The target is a NUDIX hydrolase from unclassified Klosneuvirinae.

Target sequence: MKKDDRPTFYLDNDLTKPVRAGGVLFYRHDVITNTYNLLMIYSRNSYEDFGGCSDSTDQSLEQMICREVEEESNGIFGKKYVSDCIKGLNPIYIKYCKYVLYFVKIEEKYDPTIFGDVEICDNISRNVEWINYSDINQIKLNFRLTMTQVTNHMENLFI

Starting minibinder sequence: NLMTREEIYDTNFTITPAYYKLQDLKQKYENAPDDSPEKKEVKERTKELKDALEVLEKIYEQVKANAKPEDAELLKFIRALIDNIKELLGL

Predicted complex (target, then binder):
């Protein structure tokens, strides 16, 4: 398999936690109904977070996350906004994907159509959708989101 | 012939991005001419993933045969990757 030269970062400077990709799963809590809704990308027959792989322009793990989320959201979530959102949060480390996943609570009920049906940066067809957490077991998730540390975290977070 | 834990992780990590890359390439170049450089890349990445599938099946059996309780998550990951590659390749 051909090696790539994408940068590797290390979560908390821990050499046992290499990171080459990452993203943000935005969620909203409707306090009145006590329901949780996830803002997700539907692409290639599965639902995923806002995120992607490191590239040669990334100088830190944070810069990678901010860039990927900005690109995947067509700029709706700008780099500074993403940086402010993840500041002080501890991500989930998905070891076998070398992936960090931030869970970010948002108050705004965005209309998903503002994100468009194409990711402009890479010209990739995809849709953004609100997914009620009660439906999470009825949709196909990207397999990184099916890992036990992720599903356990969601179960504890979305009580 | 047994792979170390580190070699298993590195192999899985190498294959995972190759899987997503082929997903993207197949969609992007669906209508490209068969003799184009773009279609050649799709074919080359497809062959690499077919070869990788054989490696992943061997890794899966190795880990399964020597599994400890902490290996359950690794087995789940490898199986998911195998199944997704098979789906992408139509196998």
């Amino acid at each position: 398999m051909k090696k790539d030269d994408r940068p590797t970062f290390y979560l908390d400077n821990d050499l046992t936690k290499p990171v080459r990709a990452g993203g943000v799963l935005f969620y909203r809590h409707d306090v009145i109904t006590n329901t949780y809704n996830l803002l997700m990308i539907y692409s290639r027959n599965s639902y995923e977070d806002f995120g992607g792989c490191s590239d040669s322009t990334d100088q830190s793990l944070e810069q990678m996350i901010c860039r990927e989320v900005e690109e995947e959201s067509n700029g709706i979530f700008g780099k500074k906004y993403v940086s402010d959102c993840i500041k002080g949060l501890n991500p989930i480390y998905i070891k076998y994907c070398k992936y960090v996943l931030y869970f970010v609570k948002i108050e705004e009920k965005y209309d998903p159509t503002i994100f468009g049906d194409v990711e402009i940066c890479d010209n990739i067809s995809r849709n953004v959708e609100w997914i009620n957490y009660s439906d999470i077991n009825q949709i196909k998730l990207n397999f990184r989101l099916t890992m036990t540390q992720v599903t356990n975290h969601m179960e504890n977070l979305f009580i | 012939n047994l792979m170390t834990r580190e070699e298993i992780y590195d192999t899985n990590f190498t294959i995972t991005p190759a899987y997503y890359k082929l997903q993207d390439l197949k969609q992007k170049y669906e209508n490209a001419p068969d003799d184009s450089p773009e279609k050649k890349e799709v074919k080359e990445r497809t062959k690499e993933l077919k070869d990788a599938l054989e490696v992943l099946e061997k890794i899966y059996e190795q880990v399964k045969a020597n599994a400890k309780p902490e290996d359950a998550e690794l087995l789940k990951f490898i199986r998911a990757l195998i199944d997704n590659i098979k789906e992408l390749l139509g196998l």

All structures and binding outcomes described here are computed predictions, not measurements.

## Mutant 1: D10L/F77Y

What happens when the starting binder takes D10L in helix 1 and F77Y in helix 3?

The pair is predicted to be damaging. Originally, D10 forms a salt bridge with target K98, and F77 rests against target Y96, C97, F143 and M147. The mutant cannot be placed reliably, and either the lost charge or the added hydroxyl could be responsible.

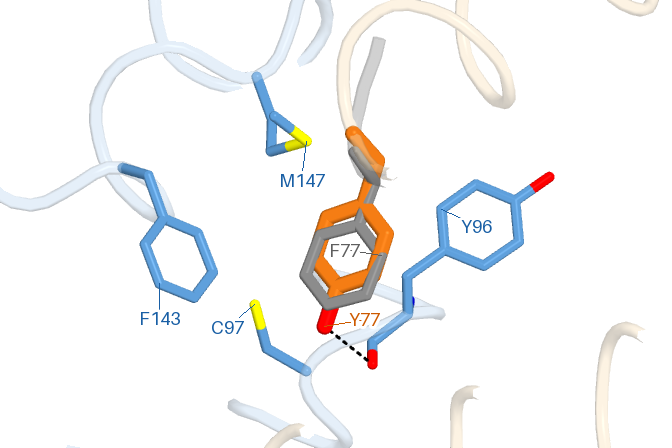
F77Y beside target Y96, C97, F143 and M147, with the old side chain gray, the new one orange and target residues blue. In every panel, a dashed line is a polar contact in that particular model; a bond that most other predictions lack is treated as absent in the text.

## Mutant 2: K76L

How does K76L, in helix 3, compare with the start?

It comes out behind in the prediction. K76 hydrogen-bonds to the backbone of target T146, which a leucine side chain cannot do. That may explain why no dependable binding arrangement emerges.

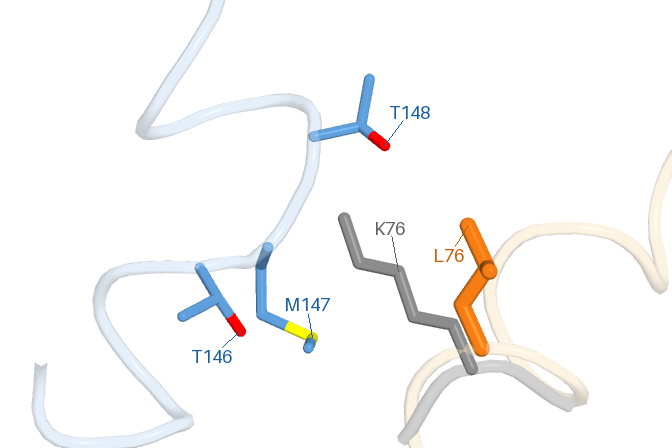
K76L with target T146, M147 and T148.

## Mutant 3: Y20S

What does Y20S do in helix 1?

Predicted affinity falls. Y20 hydrogen-bonds to target N142 and lies against F143. Serine is probably too short to reach either, although the mutant's placement is uncertain.

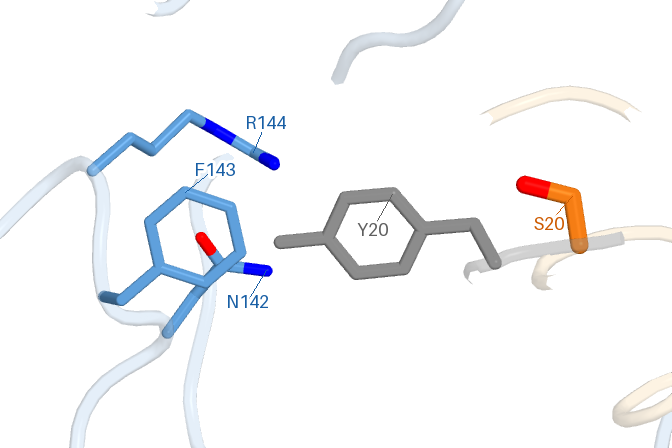
Y20S near target N142, F143 and R144.

## Mutant 4: D24Q/L49T

How does D24Q/L49T, spanning helices 1 and 2, fare?

It is predicted to destabilize the complex, and no trustworthy pose results. Glutamine lacks the charge behind D24's salt bridge to target R44. L49 only grazes target M1, but threonine could disturb the binder's own helix, so the blame cannot be assigned.

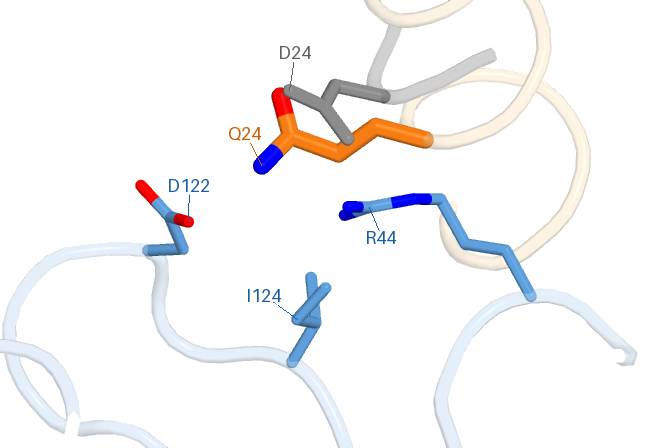
D24Q with target R44, D122 and I124.

## Mutant 5: E73Q

What follows from exchanging an acid for its amide with E73Q in helix 3?

The substitution is predicted to be severely deleterious. E73 fits against target Y96, M147 and T148, hydrogen-bonding to both the backbone and side chain of T148. Glutamine is similar in size yet yields no reliable pose, suggesting that this site needs the carboxylate, a stronger hydrogen-bond acceptor.

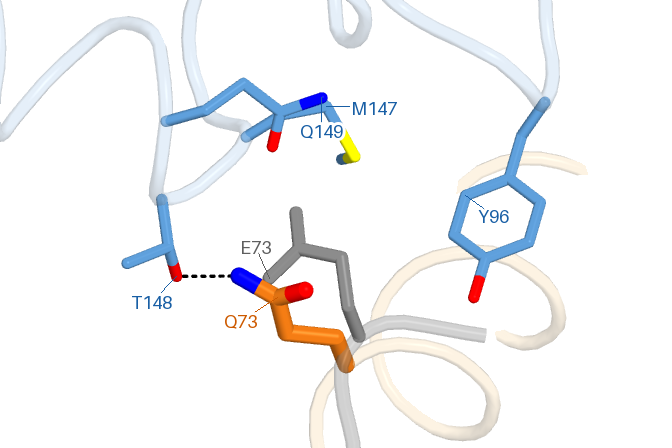
E73Q among target Y96, M147, T148 and Q149.

## Mutant 6: F13L/K76R

What is the effect of F13L in helix 1 together with K76R?

Predicted affinity falls sharply. F13 lies against target R20, C97 and K98, a surface leucine may cover poorly. Arginine keeps K76's charge but may not reproduce its bond to the target T146 backbone. The mutant's pose is uncertain, and the two effects cannot be separated.

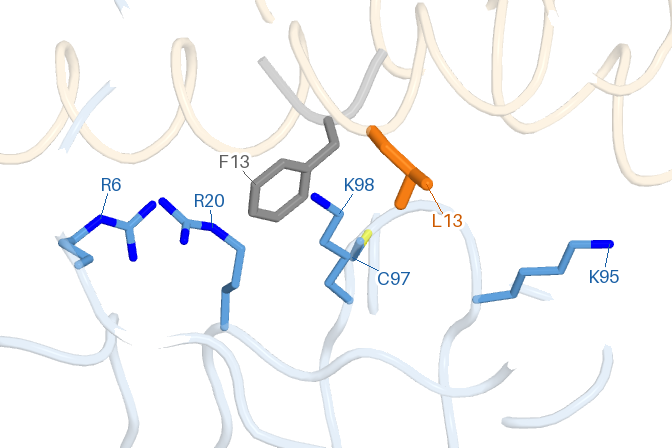
F13L with target R6, R20, K95, C97 and K98.

## Mutant 7: T14D/K28L

How does T14D/K28L, in helix 1, compare with the start?

It is predicted to be beneficial and becomes the current lead. Position 14 touches target M1 before and after. K28 has no consistent partner, whereas L28 meets target I124. Binder D24 also gains contact with I124, and binder I15 with target M1. The new hydrophobic pairing is a plausible cause, though neither substitution is tested alone.

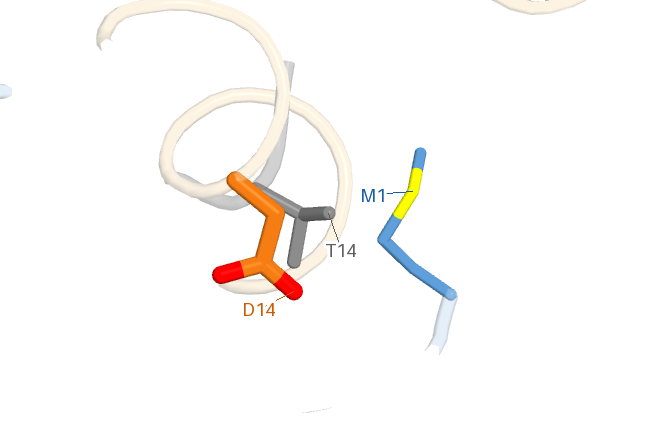
T14D beside target M1.

## Mutant 8: P17V

What does adding P17V to helix 1 do?

Predicted affinity rises greatly, and the substitution is carried forward. Proline only brushes target R6, and valine only brushes D4, R6 and C53. Nearby, however, binder N12 gains a hydrogen bond to the target Y96 backbone, and binder F13 settles against R6 and C53. Binder Y9 and I15 lose contact with target K98 and M1, respectively. Proline cannot donate a helical backbone hydrogen bond, so replacing it may let the helix seat its neighbors better.

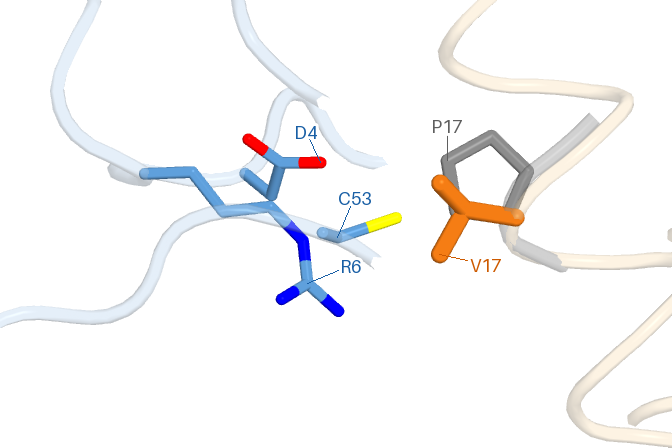
P17V near target D4, R6 and C53.

## Mutant 9: E6I

How does the current lead respond to E6I, early in helix 1?

The mutant comes out behind in the prediction. E6 forms a salt bridge with target K98, while isoleucine finds no lasting partner. The lost charge pairing is the likely cost.

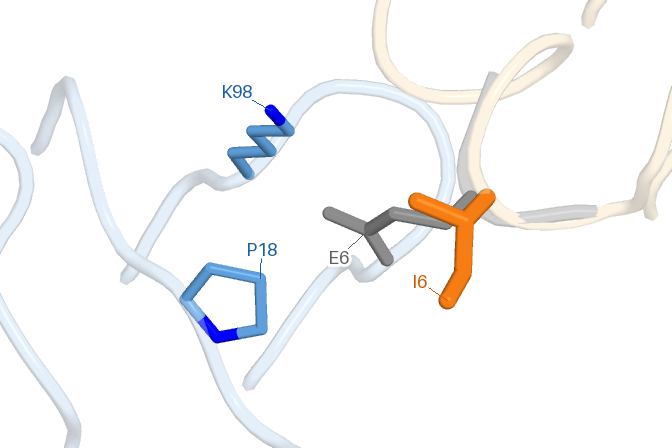
E6I with target P18 and K98.

## Mutant 10: I15L/F77Y

What happens when F77Y accompanies I15L in helix 1?

The pair is predicted to be neutral and is not kept. I15's faint contact with target M1 fades, while Y77 retains target Y96, C97, F143 and M147. The hydroxyl appears to fit, which casts suspicion on D10L in mutant 1, although the background differs.

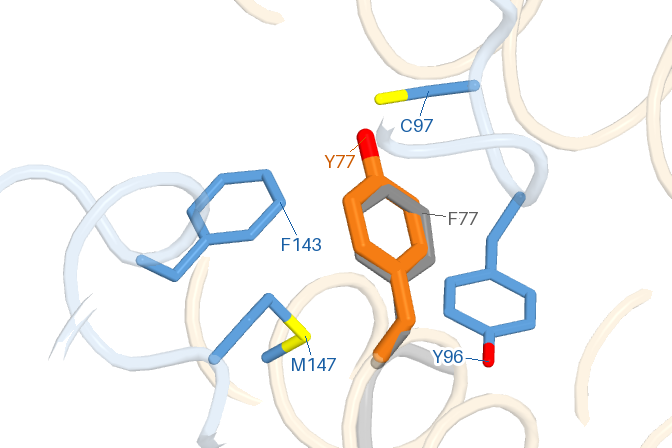
F77Y against target Y96, C97, F143 and M147.

## Mutant 11: Y9D

What comes of placing an acid in helix 1 with Y9D?

It is predicted to be deleterious. Y9's ring lies against target K95 and Y96, which aspartate scarcely reaches. Binder N12 also loses its hydrogen bond, and binder F13 shifts from target R6 and C53 toward C97 and K98. Aromatic packing seems more useful here than a negative charge near the target's lysines.

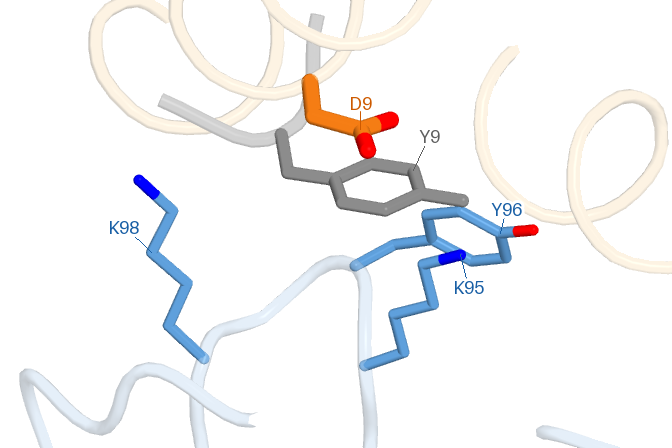
Y9D beside target K95, Y96 and K98.

## Mutant 12: L74W/F77W

How does helix 3 fare with the larger side chains of L74W/F77W?

They are predicted to destabilize the complex severely. W74 still touches target Y96, and W77 keeps F77's partners while adding target R144. Helix 1 suffers, however: N12, F13 and Y19 lose their contacts with target Y96, R6 and F143, respectively. The combined bulk may push that helix out of position.

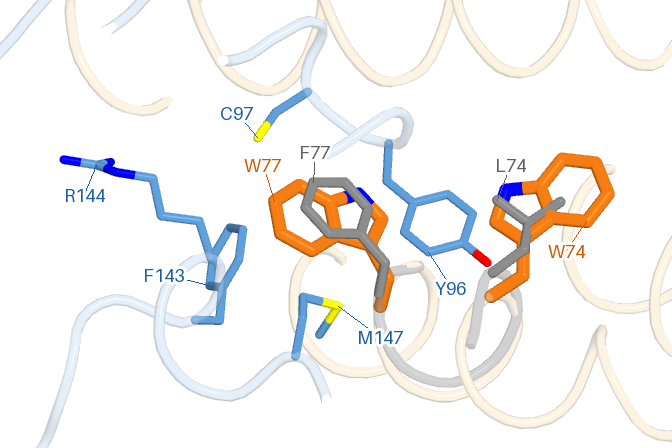
L74W/F77W with target Y96, C97, F143, R144 and M147.

## Mutant 13: Y20Q

What does Y20Q do to the current lead?

Predicted affinity is about unchanged, so Y20 stays. Its hydrogen bonds to target N142 and R144 give way to glancing contacts, while binder F13 and I15 pick up target C97 and M1, perhaps compensating. Tyrosine appears dispensable here, and serine's earlier result may reflect its shortness or the different background.

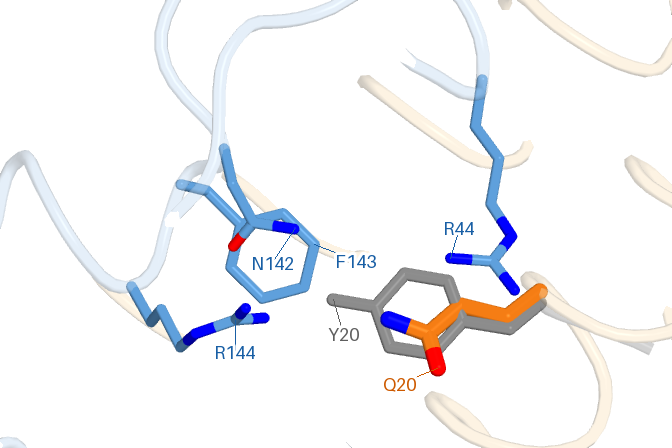
Y20Q near target R44, N142, F143 and R144.

## Mutant 14: N12L/D14E

How does N12L/D14E, in helix 1, turn out?

It is predicted to be damaging. Leucine gives up N12's hydrogen bond to the target Y96 backbone. E14, like D14, pairs with target R20 and sits near the like-charged D4, and it adds packing against target K3 and D4. The lost bond is the likelier cause, though this pair cannot establish that.

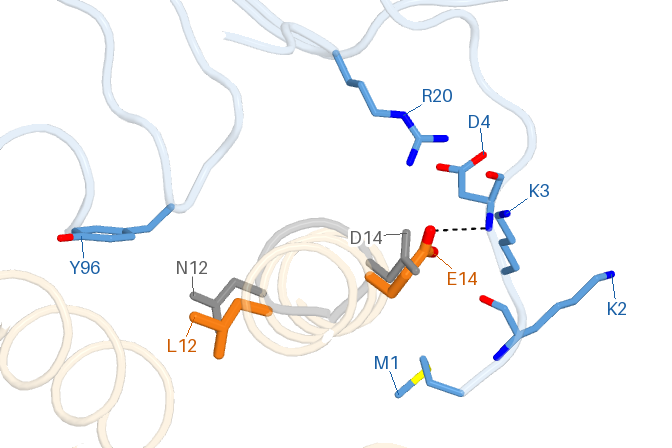
N12L/D14E with target M1, K2, K3, D4, R20 and Y96.

## Mutant 15: D14R

What happens when D14R reverses a charge?

The reversal is predicted to be tolerated, and the current lead stands. R14 trades the salt bridge with target R20 for a like-charge encounter. However, the repulsion from target D4 disappears and binder D10 now pairs with R20, so the effects may cancel.

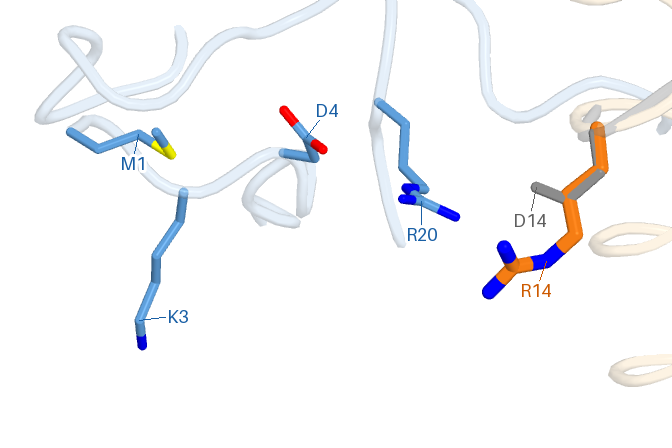
D14R among target M1, K3, D4 and R20.

## Mutant 16: N12L

What does N12L do alone?

Predicted affinity falls. L12 merely skims target Y96, and binder F13 moves off target C53 toward C97 and K98. A new bond from the binder's L74 backbone to Y96 apparently cannot replace the asparagine's hydrogen bond. N12L could therefore account for the result of mutant 14.

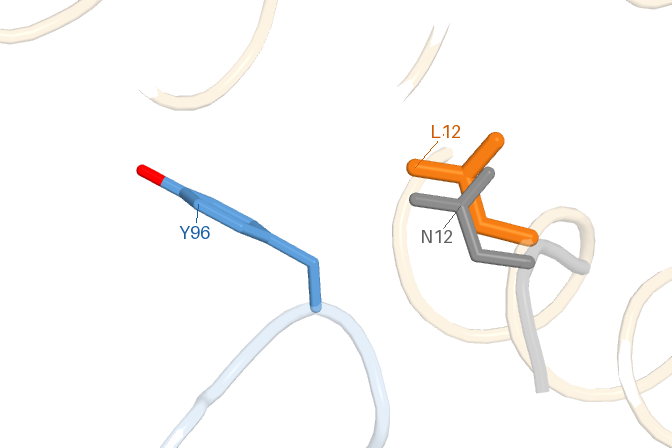
N12L beside target Y96.

## What the predictions favor

The best design is mutant 8, carrying T14D/P17V/K28L, which comes out far ahead of the start with a confidently predicted interface.

Final sequence: NLMTREEIYDTNFDITVAYYKLQDLKQLYENAPDDSPEKKEVKERTKELKDALEVLEKIYEQVKANAKPEDAELLKFIRALIDNIKELLGL

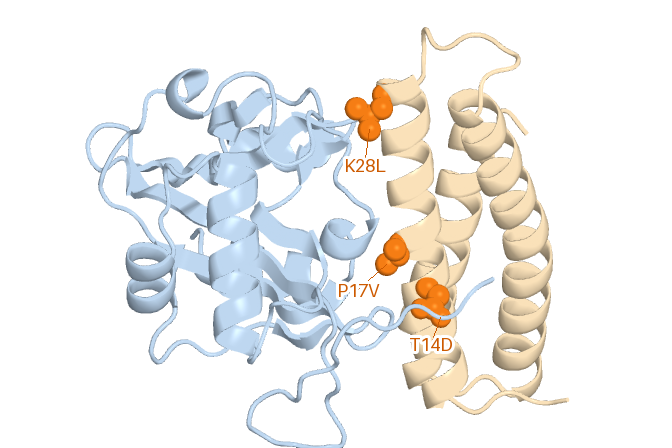
The final complex, with the target pale blue, the binder pale orange and the T14D/P17V/K28L side chains as orange spheres.

In binder helix 3, the predictions favor a carboxylate at 73 for target T148, lysine at 76 for the T146 backbone, and phenylalanine or tyrosine at 77 against Y96, C97, F143 and M147. Binder Y19, A80, L81 and N84 also surround target F143, but are untested.

In helix 1, they favor an acid at 6, and probably 10, for target K98, aromatic rings at 9 and probably 13, and asparagine at 12 for the target Y96 backbone. Valine is strongly preferred to proline at 17. Paired substitutions suggest an acid at 24 for target R44 and leucine at 28 for target I124. Position 14 accepts either charge, and 20 accepts glutamine.

The predictions argue against neutralizing E73, replacing E6, N12 or K76 with hydrophobic residues, shrinking Y20 to serine, and placing tryptophans at both 74 and 77.